# Nanobody substitutions at the YbaQ interface

The target was YbaQ, a helix-turn-helix transcriptional regulator from Sulfurospirillum diekertiae, possibly represented here by one domain. Its largely helical site combined hydrophobic and charged side chains.

Target sequence: MKMMHREPTHPGVFLEEDYFKPLGLTHEEAAKLLGIDISMLEALLQKELRVSQELAMRLERVFKTEWEFWVNAQRAYDVWRQNQINTNTKV

Starting nanobody: EVQLVESGGGLVQTGGSLRLSCTASGSEYDIIFMGWYRQVPGTQYELVAGIFNDDSIIYEDSVKGRFTISRDNAKNTLYLQMNSLKPEDTGMYYCAGFLSGLASLSWGQGTQVTVSS

Co-folded model of the target and the binder:
């Protein structure tokens, strides 16, 4: 059982803080780099888009970070989010 | 550690061309991105052009069609061919390499590009 009282870092936050910002990429440039449109990128950065295996494999080619890292980070966030929904669900 | 050495800057007339070179040494196999950044005096640094480990390329919109980035992996050298230069291209140009484990750029010392009217 994973006890996730702290919000784990969403893969979108890793991308923004550890790659896009340090590289000086605009979000338009980042979206093009990842092969997604700008609205999908913005959803990812707002923690509303999940990193798929396909996106994780793209990230591995571009950034040389193993695709499993991205999928595991997403899975940890999903578990935490579901626990928050189960205990504090409001609209 | 990575060391980056730029060359090729200079003074050129509007419409002219320059070719910048940047040679990387040290732990270059950890570099996942190499790029050219410029600083116009009194302004922020901006990414001019960059190339990722998978050969994906990014250009700033204002230089598309005029500048060409390329890489010679055997020489660990990054190039920027700058054609149709404009006075707005004047600035200090820096080569930078991104180390994925550090989430940061390592910077060269820069080379001055000056485009006269």
């Amino acid at each position: 059982m994973k006890m996730m009282h702290r919000e784990p870092t969403h893969p979108g936050v890793f991308l923004e803080e550890d790659y896009f910002k340090p590289l000086g990429l605009t979000h338009e440039e980042a979206a093009k780099l990842l092969g997604i449109d700008i609205s999908m990128l913005e959803a990812l950065l707002q923690k509303e888009l999940r990193v798929s295996q396909e996106l994780a494999m793209r990230l591995e080619r571009v950034f040389k970070t193993e695709w499993e890292f991205w999928v595991n980070a997403q899975r940890a966030y999903d578990v935490w989010r579901q626990n928050q929904i189960n205990t504090n669900t409001k609209v | 550690e990575v060391q980056l050495v730029e060359s090729g800057g200079g003074l050129v007339q509007t419409g002219g061309s320059l070719r910048l070179s940047c040679t990387a040494s040290g732990s270059e196999y950890d570099i996942i991105f190499m790029g050219w950044y410029r600083q116009v005096p009194g302004t922020q640094y901006e990414l001019v052009a960059g190339i990722f480990n998978d050969d994906s390329i990014i250009y700033e919109d204002s230089v598309k069609g005029r500048f060409t980035i390329s890489r010679d992996n055997a020489k660990n050298t990054l190039y920027l061919q700058m054609n149709s230069l404009k006075p707005e291209d004047t600035g200090m140009y820096y080569c930078a390499g991104f180390l994925s484990g550090l989430a940061s750029l390592s910077w060269g010392q820069g080379t001055q590009v000056t485009v006269s009217s």

Numbering is sequential along each chain, without an antibody scheme. All structures and outcomes were computed, not measured. Each round was compared with the parent sequence, the best design up to that point.

## Round 1: I32->V, A103->H

Binder I32 (CDR1) lay against target F63 and K64, and A103 (CDR3) against target D18. The pair was expected to help, and both substitutions entered the parent sequence. V32 kept its contacts, while H103 also reached target Y19 and hydrogen-bonded to it. Binder N53 and D54 gained backbone hydrogen bonds with target V62 and R61, respectively. Neither substitution could be credited separately.

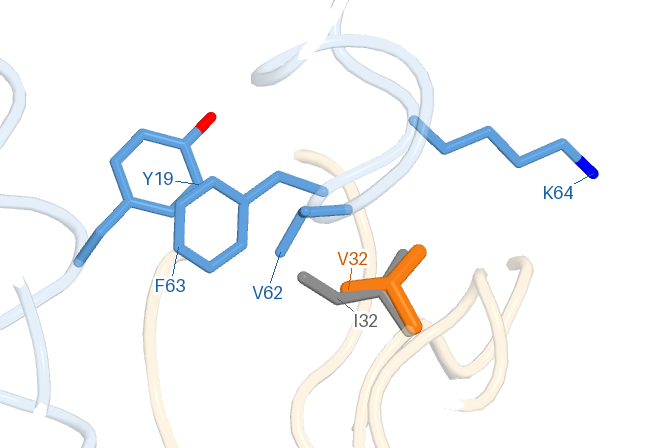
I32->V near target F63 and K64, with the old side chain gray, the new one orange and target residues blue. Each close-up shows one of several predicted models, with close polar atoms joined by dashes; some don't hold up in repeat predictions, and the text doesn't count them.

## Round 2: N53->D

Binder N53 (CDR2) hydrogen-bonded to the backbone of target R61 and V62 and touched target K64. Aspartate was expected to hurt greatly. D53 formed a salt bridge with that lysine, but the hydrogen bonds vanished, as did binder D30's bridge to it. Unlike asparagine, aspartate has no side-chain donor for a backbone carbonyl, which probably mattered.

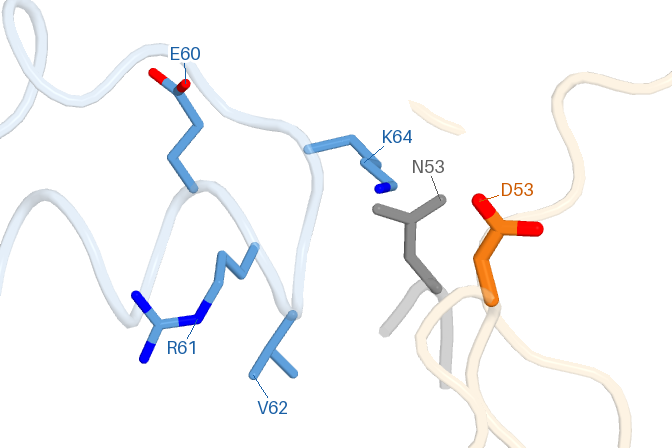
N53->D beside target R61, V62 and K64.

## Round 3: N53->D, D54->N

Alongside N53's backbone bonds, binder D54 made a salt bridge with target R58, bonded to the R61 backbone and touched V62. Swapping the two was expected to hurt severely. D53 again paired with target K64, and N54 only grazed R61 and V62. Preserving the loop's net charge apparently could not replace correctly placed groups.

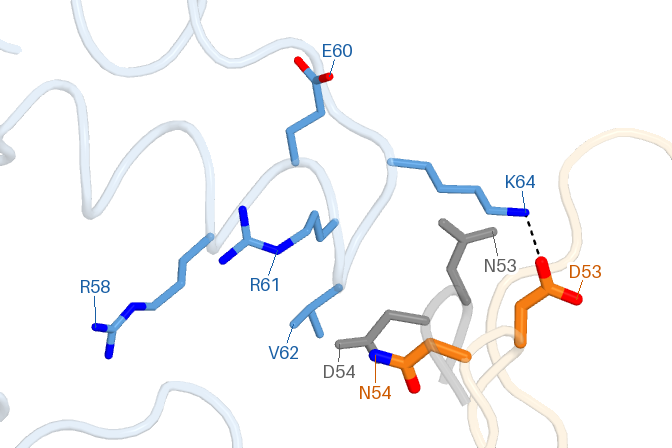
N53->D and D54->N near target R58, R61 and K64.

## Round 4: H103->F, L105->E

Binder H103 contacted target D18 and Y19, while L105 brushed target P22 and L23. These substitutions were expected to hurt. The nanobody adopted a different pose, with F103 making a backbone hydrogen bond to target R61 and E105 pairing with target R61 and K64. The new bonds seemingly did not repay the loss of the original arrangement.

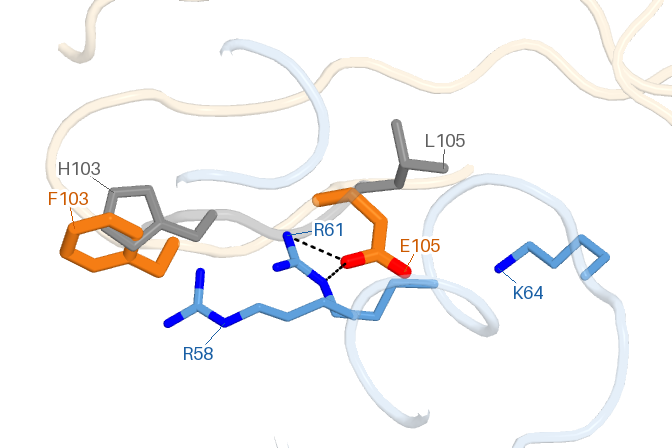
H103->F and L105->E near target R61 and K64, with the old binder laid onto the new pose.

## Round 5: D30->F, D54->I

Binder D30 (CDR1) and D54 formed salt bridges with target K64 and R58, respectively. Making both hydrophobic was expected to hurt. F30 still touched target K64, and I54 touched R61 and V62, but both bridges and the backbone bonds of binder positions 53 and 54 disappeared. Packing probably compensated poorly for these polar links.

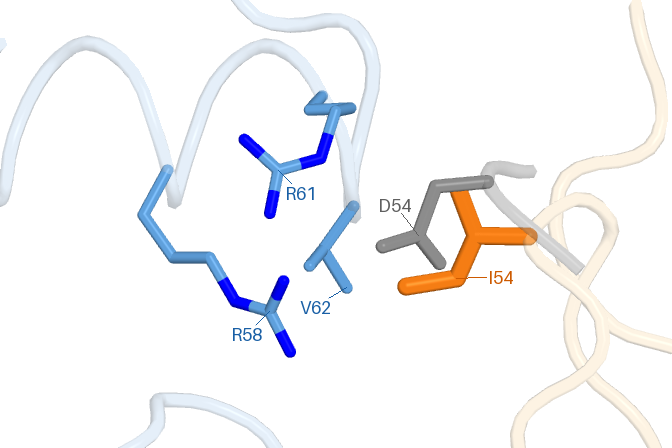
D54->I near target R58, R61 and V62.

## Round 6: I58->Y, F98->I

Binder I58 (CDR2) rested on target E29, and F98 (CDR3) on target Y19 and L23. The combination was expected to hurt badly. No reliable pose emerged, leaving added bulk at 58 and loss of the ring at 98 as untested explanations.

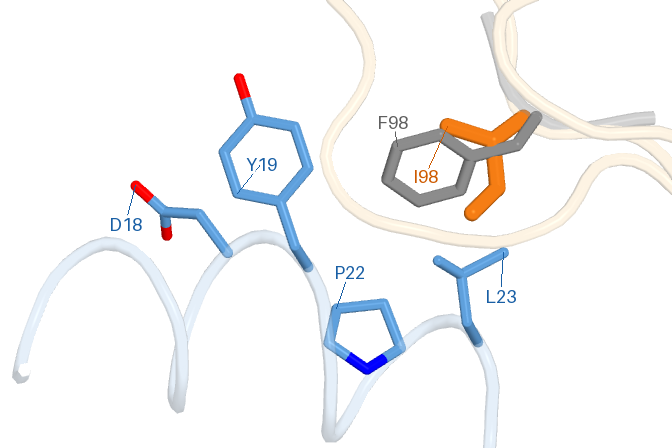
F98->I near target Y19 and L23, with the variant laid onto the earlier design's pose.

## Round 7: F33->M

Binder F33 (CDR1) sat against target L23. Methionine was expected to help and was carried into the parent sequence. M33 kept that contact, while binder F52 regained contact with L23 and binder I58 reached target L33. The slimmer, flexible side chain may have let its neighbours settle closer.

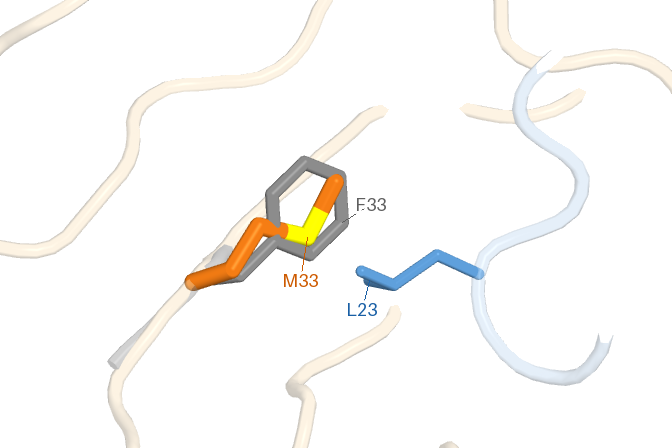
F33->M beside target L23.

## Round 8: H103->F

Binder H103, which touched target D18 and hydrogen-bonded to Y19, was now changed alone. Phenylalanine was expected to hurt substantially. The complex could not be placed with confidence. As in round 4, the original pose was not recovered, suggesting that histidine's polar ring nitrogens mattered more than aromaticity.

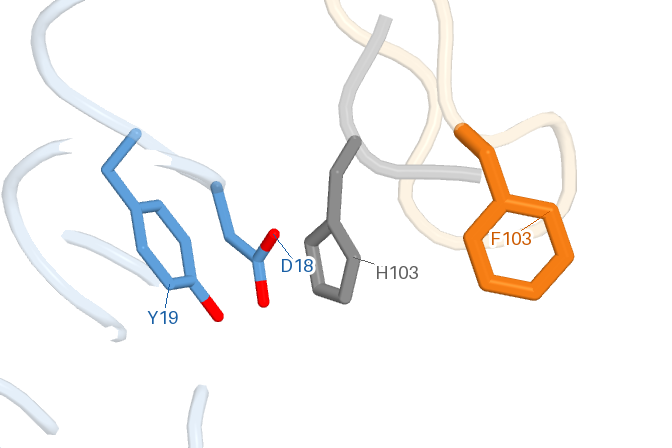
H103->F near target D18 and Y19, with the variant laid onto the earlier design's pose.

## Round 9: D30->F

Binder D30 formed a salt bridge with target K64. Phenylalanine was expected to make little difference, and the parent sequence was retained. F30 had no stable target contact, so the bridge appeared dispensable. This pointed to D54->I as the likelier liability in round 5, although the parent had since changed.

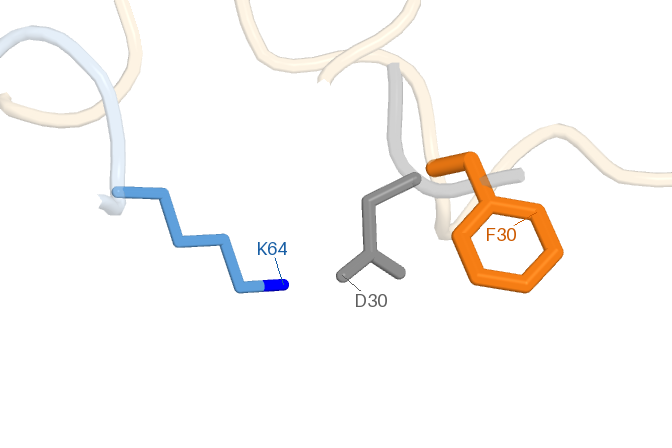
D30->F near target K64.

## Round 10: D54->N, S56->P

Binder D54 and S56 (CDR2) both engaged target R58, through a salt bridge and a hydrogen bond. Replacing them was expected to hurt considerably. N54 bonded to the target R61 backbone and P56 touched target L33, but neither held R58. Binder N53 also lost its bond to target V62, perhaps because proline constrained the loop.

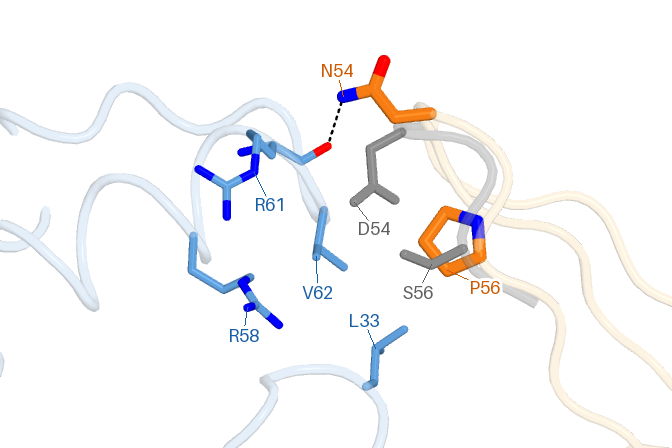
D54->N and S56->P near target L33, R58 and R61.

## Round 11: N53->W, I58->R

Binder N53 bonded to the backbone of target R61 and V62, while I58 touched target E29 and L33. These larger replacements were expected to hurt greatly. No dependable pose was obtained. Loss of the N53 amide was a plausible cause, consistent with round 2, but arginine may also have contributed.

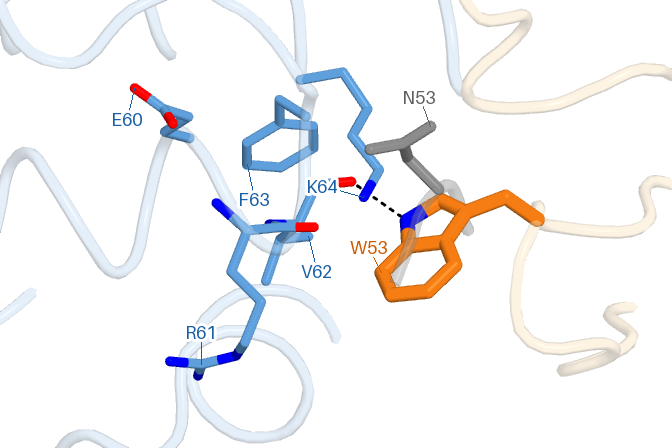
N53->W near target R61, V62 and K64.

## Round 12: D30->W, L105->I

Binder D30 paired with target K64, and L105 lay on target L23. The expectation was that this pair would hurt severely. W30 found no lasting contact, and I105 only skimmed target P22. Binder F52 lost target L23, and binder D54 and S56 released R58. The local changes did not explain these wider losses.

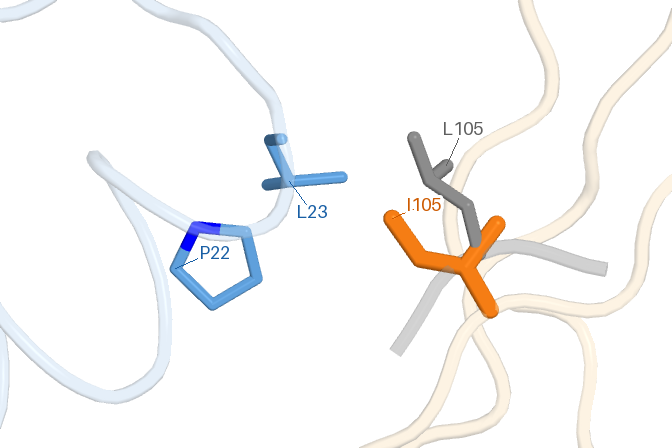
L105->I near target P22 and L23.

## Round 13: D54->N, S56->Y

Binder D54 and S56 were the partners of target R58. This pair was expected to hurt heavily. Y56 lay against target K32 and L33, N54 made only marginal contacts, and binder N53 lost its backbone bonds. The missing charge, the added bulk or both may have shifted the loop.

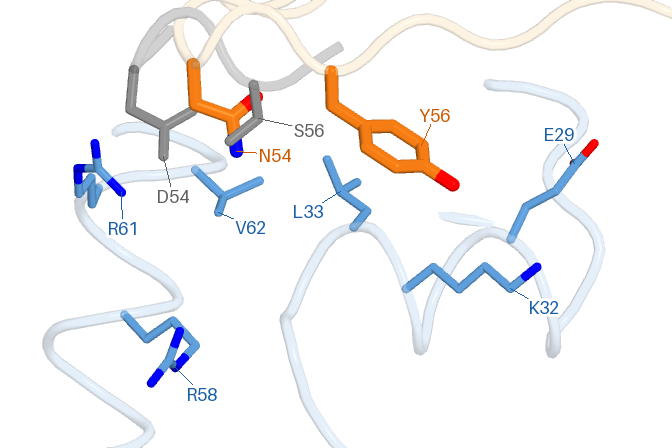
D54->N and S56->Y near target K32, L33 and R58.

## Round 14: F52->L

Binder F52 (CDR2) spanned target L23, L25, L33, V62 and F63. Leucine was expected to hurt greatly. It no longer reached L23 or L25, and binder D54 and S56 lost their bonds to target R58. The full ring probably both filled this hydrophobic patch and positioned the loop.

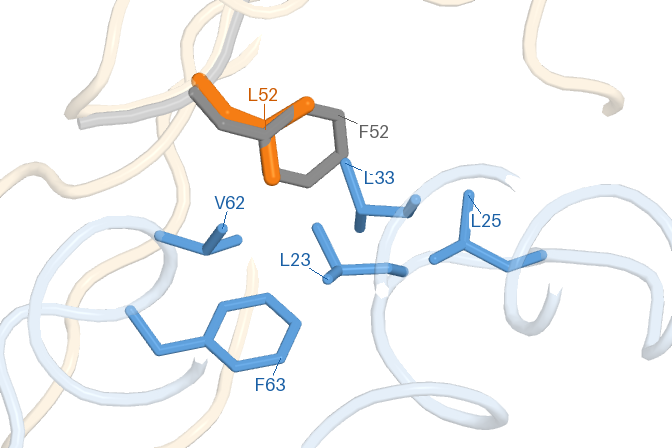
F52->L among target L23, L25, L33, V62 and F63.

## Round 15: D54->A, S56->A

Both binder side chains, D54 and S56, bonded to target R58. Trimming them was expected to hurt. A54 touched target R61 and A56 grazed target L33, leaving R58 without these partners. The penalty was milder than in rounds 10 and 13, possibly because the small residues let binder N53 keep its backbone bonds.

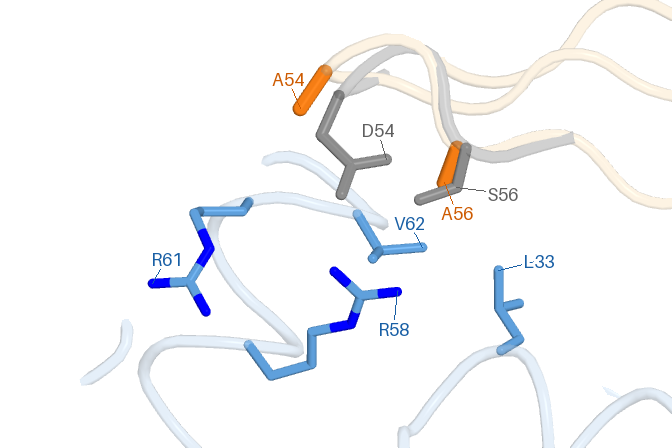
D54->A and S56->A near target L33, R58 and R61.

## Round 16: S56->E, L105->Q

Binder S56 hydrogen-bonded to target R58, and L105 contacted target L23. Together, the substitutions were expected to hurt badly. The model gave no trustworthy pose. Glutamate might have been too long, or glutamine too polar beside L23, but the effects could not be separated.

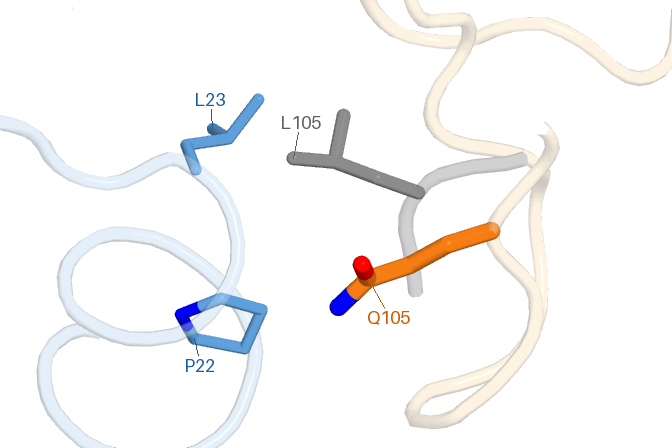
L105->Q near target P22 and L23, with the variant laid onto the earlier design's pose.

## Round 17: D54->V, S56->F

The polar binder pair D54 and S56 held target R58. Hydrophobic replacements were expected to hurt substantially. V54 touched target R61 and F56 touched target K32 and L33, but the R58 bonds and binder N53's bond to target V62 were lost. Again, new packing apparently failed to replace polar anchoring.

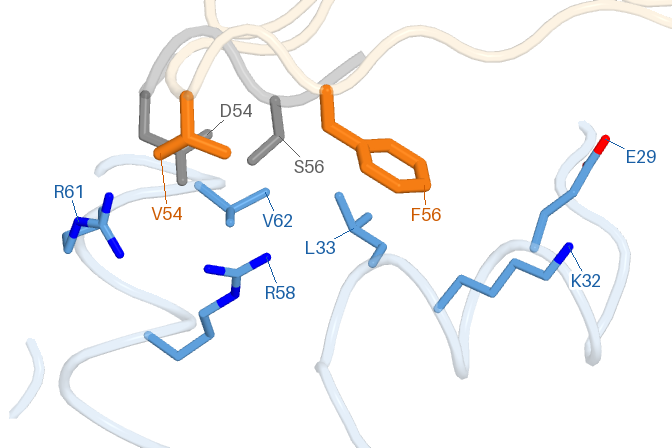
D54->V and S56->F near target K32, L33, R58 and R61.

## Best design and site preferences

The best design came from round 7 and carried I32->V, F33->M and A103->H. Its interface was modelled with confidence, and it was predicted to bind far better than the starting nanobody.

Final sequence: EVQLVESGGGLVQTGGSLRLSCTASGSEYDIVMMGWYRQVPGTQYELVAGIFNDDSIIYEDSVKGRFTISRDNAKNTLYLQMNSLKPEDTGMYYCAGFLSGLHSLSWGQGTQVTVSS

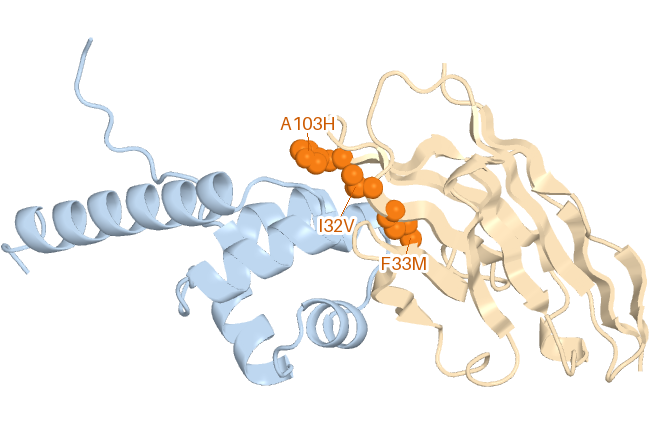
The final complex, with the target pale blue, the binder pale orange and side chains that differ from the start as orange spheres.

The predictions favored a hydrophobic centre, with aromatic binder F52 across target L23, L25, L33, V62 and F63, and flexible binder M33 beside L23. Binder Y37, F98 and L105 also met L23, although none was tested alone.

Around this centre, they favored precise polar contacts: binder N53 for the target R61 and V62 backbone, H103 for target Y19, and acidic D54 with small, polar S56 for target R58. Support for that pair came only from combined substitutions. Binder D30's salt bridge appeared optional.

The changes to avoid were leucine at binder position 52, aspartate at 53, phenylalanine at 103, and trading the bonds to target R58 for bulk or hydrophobic contact.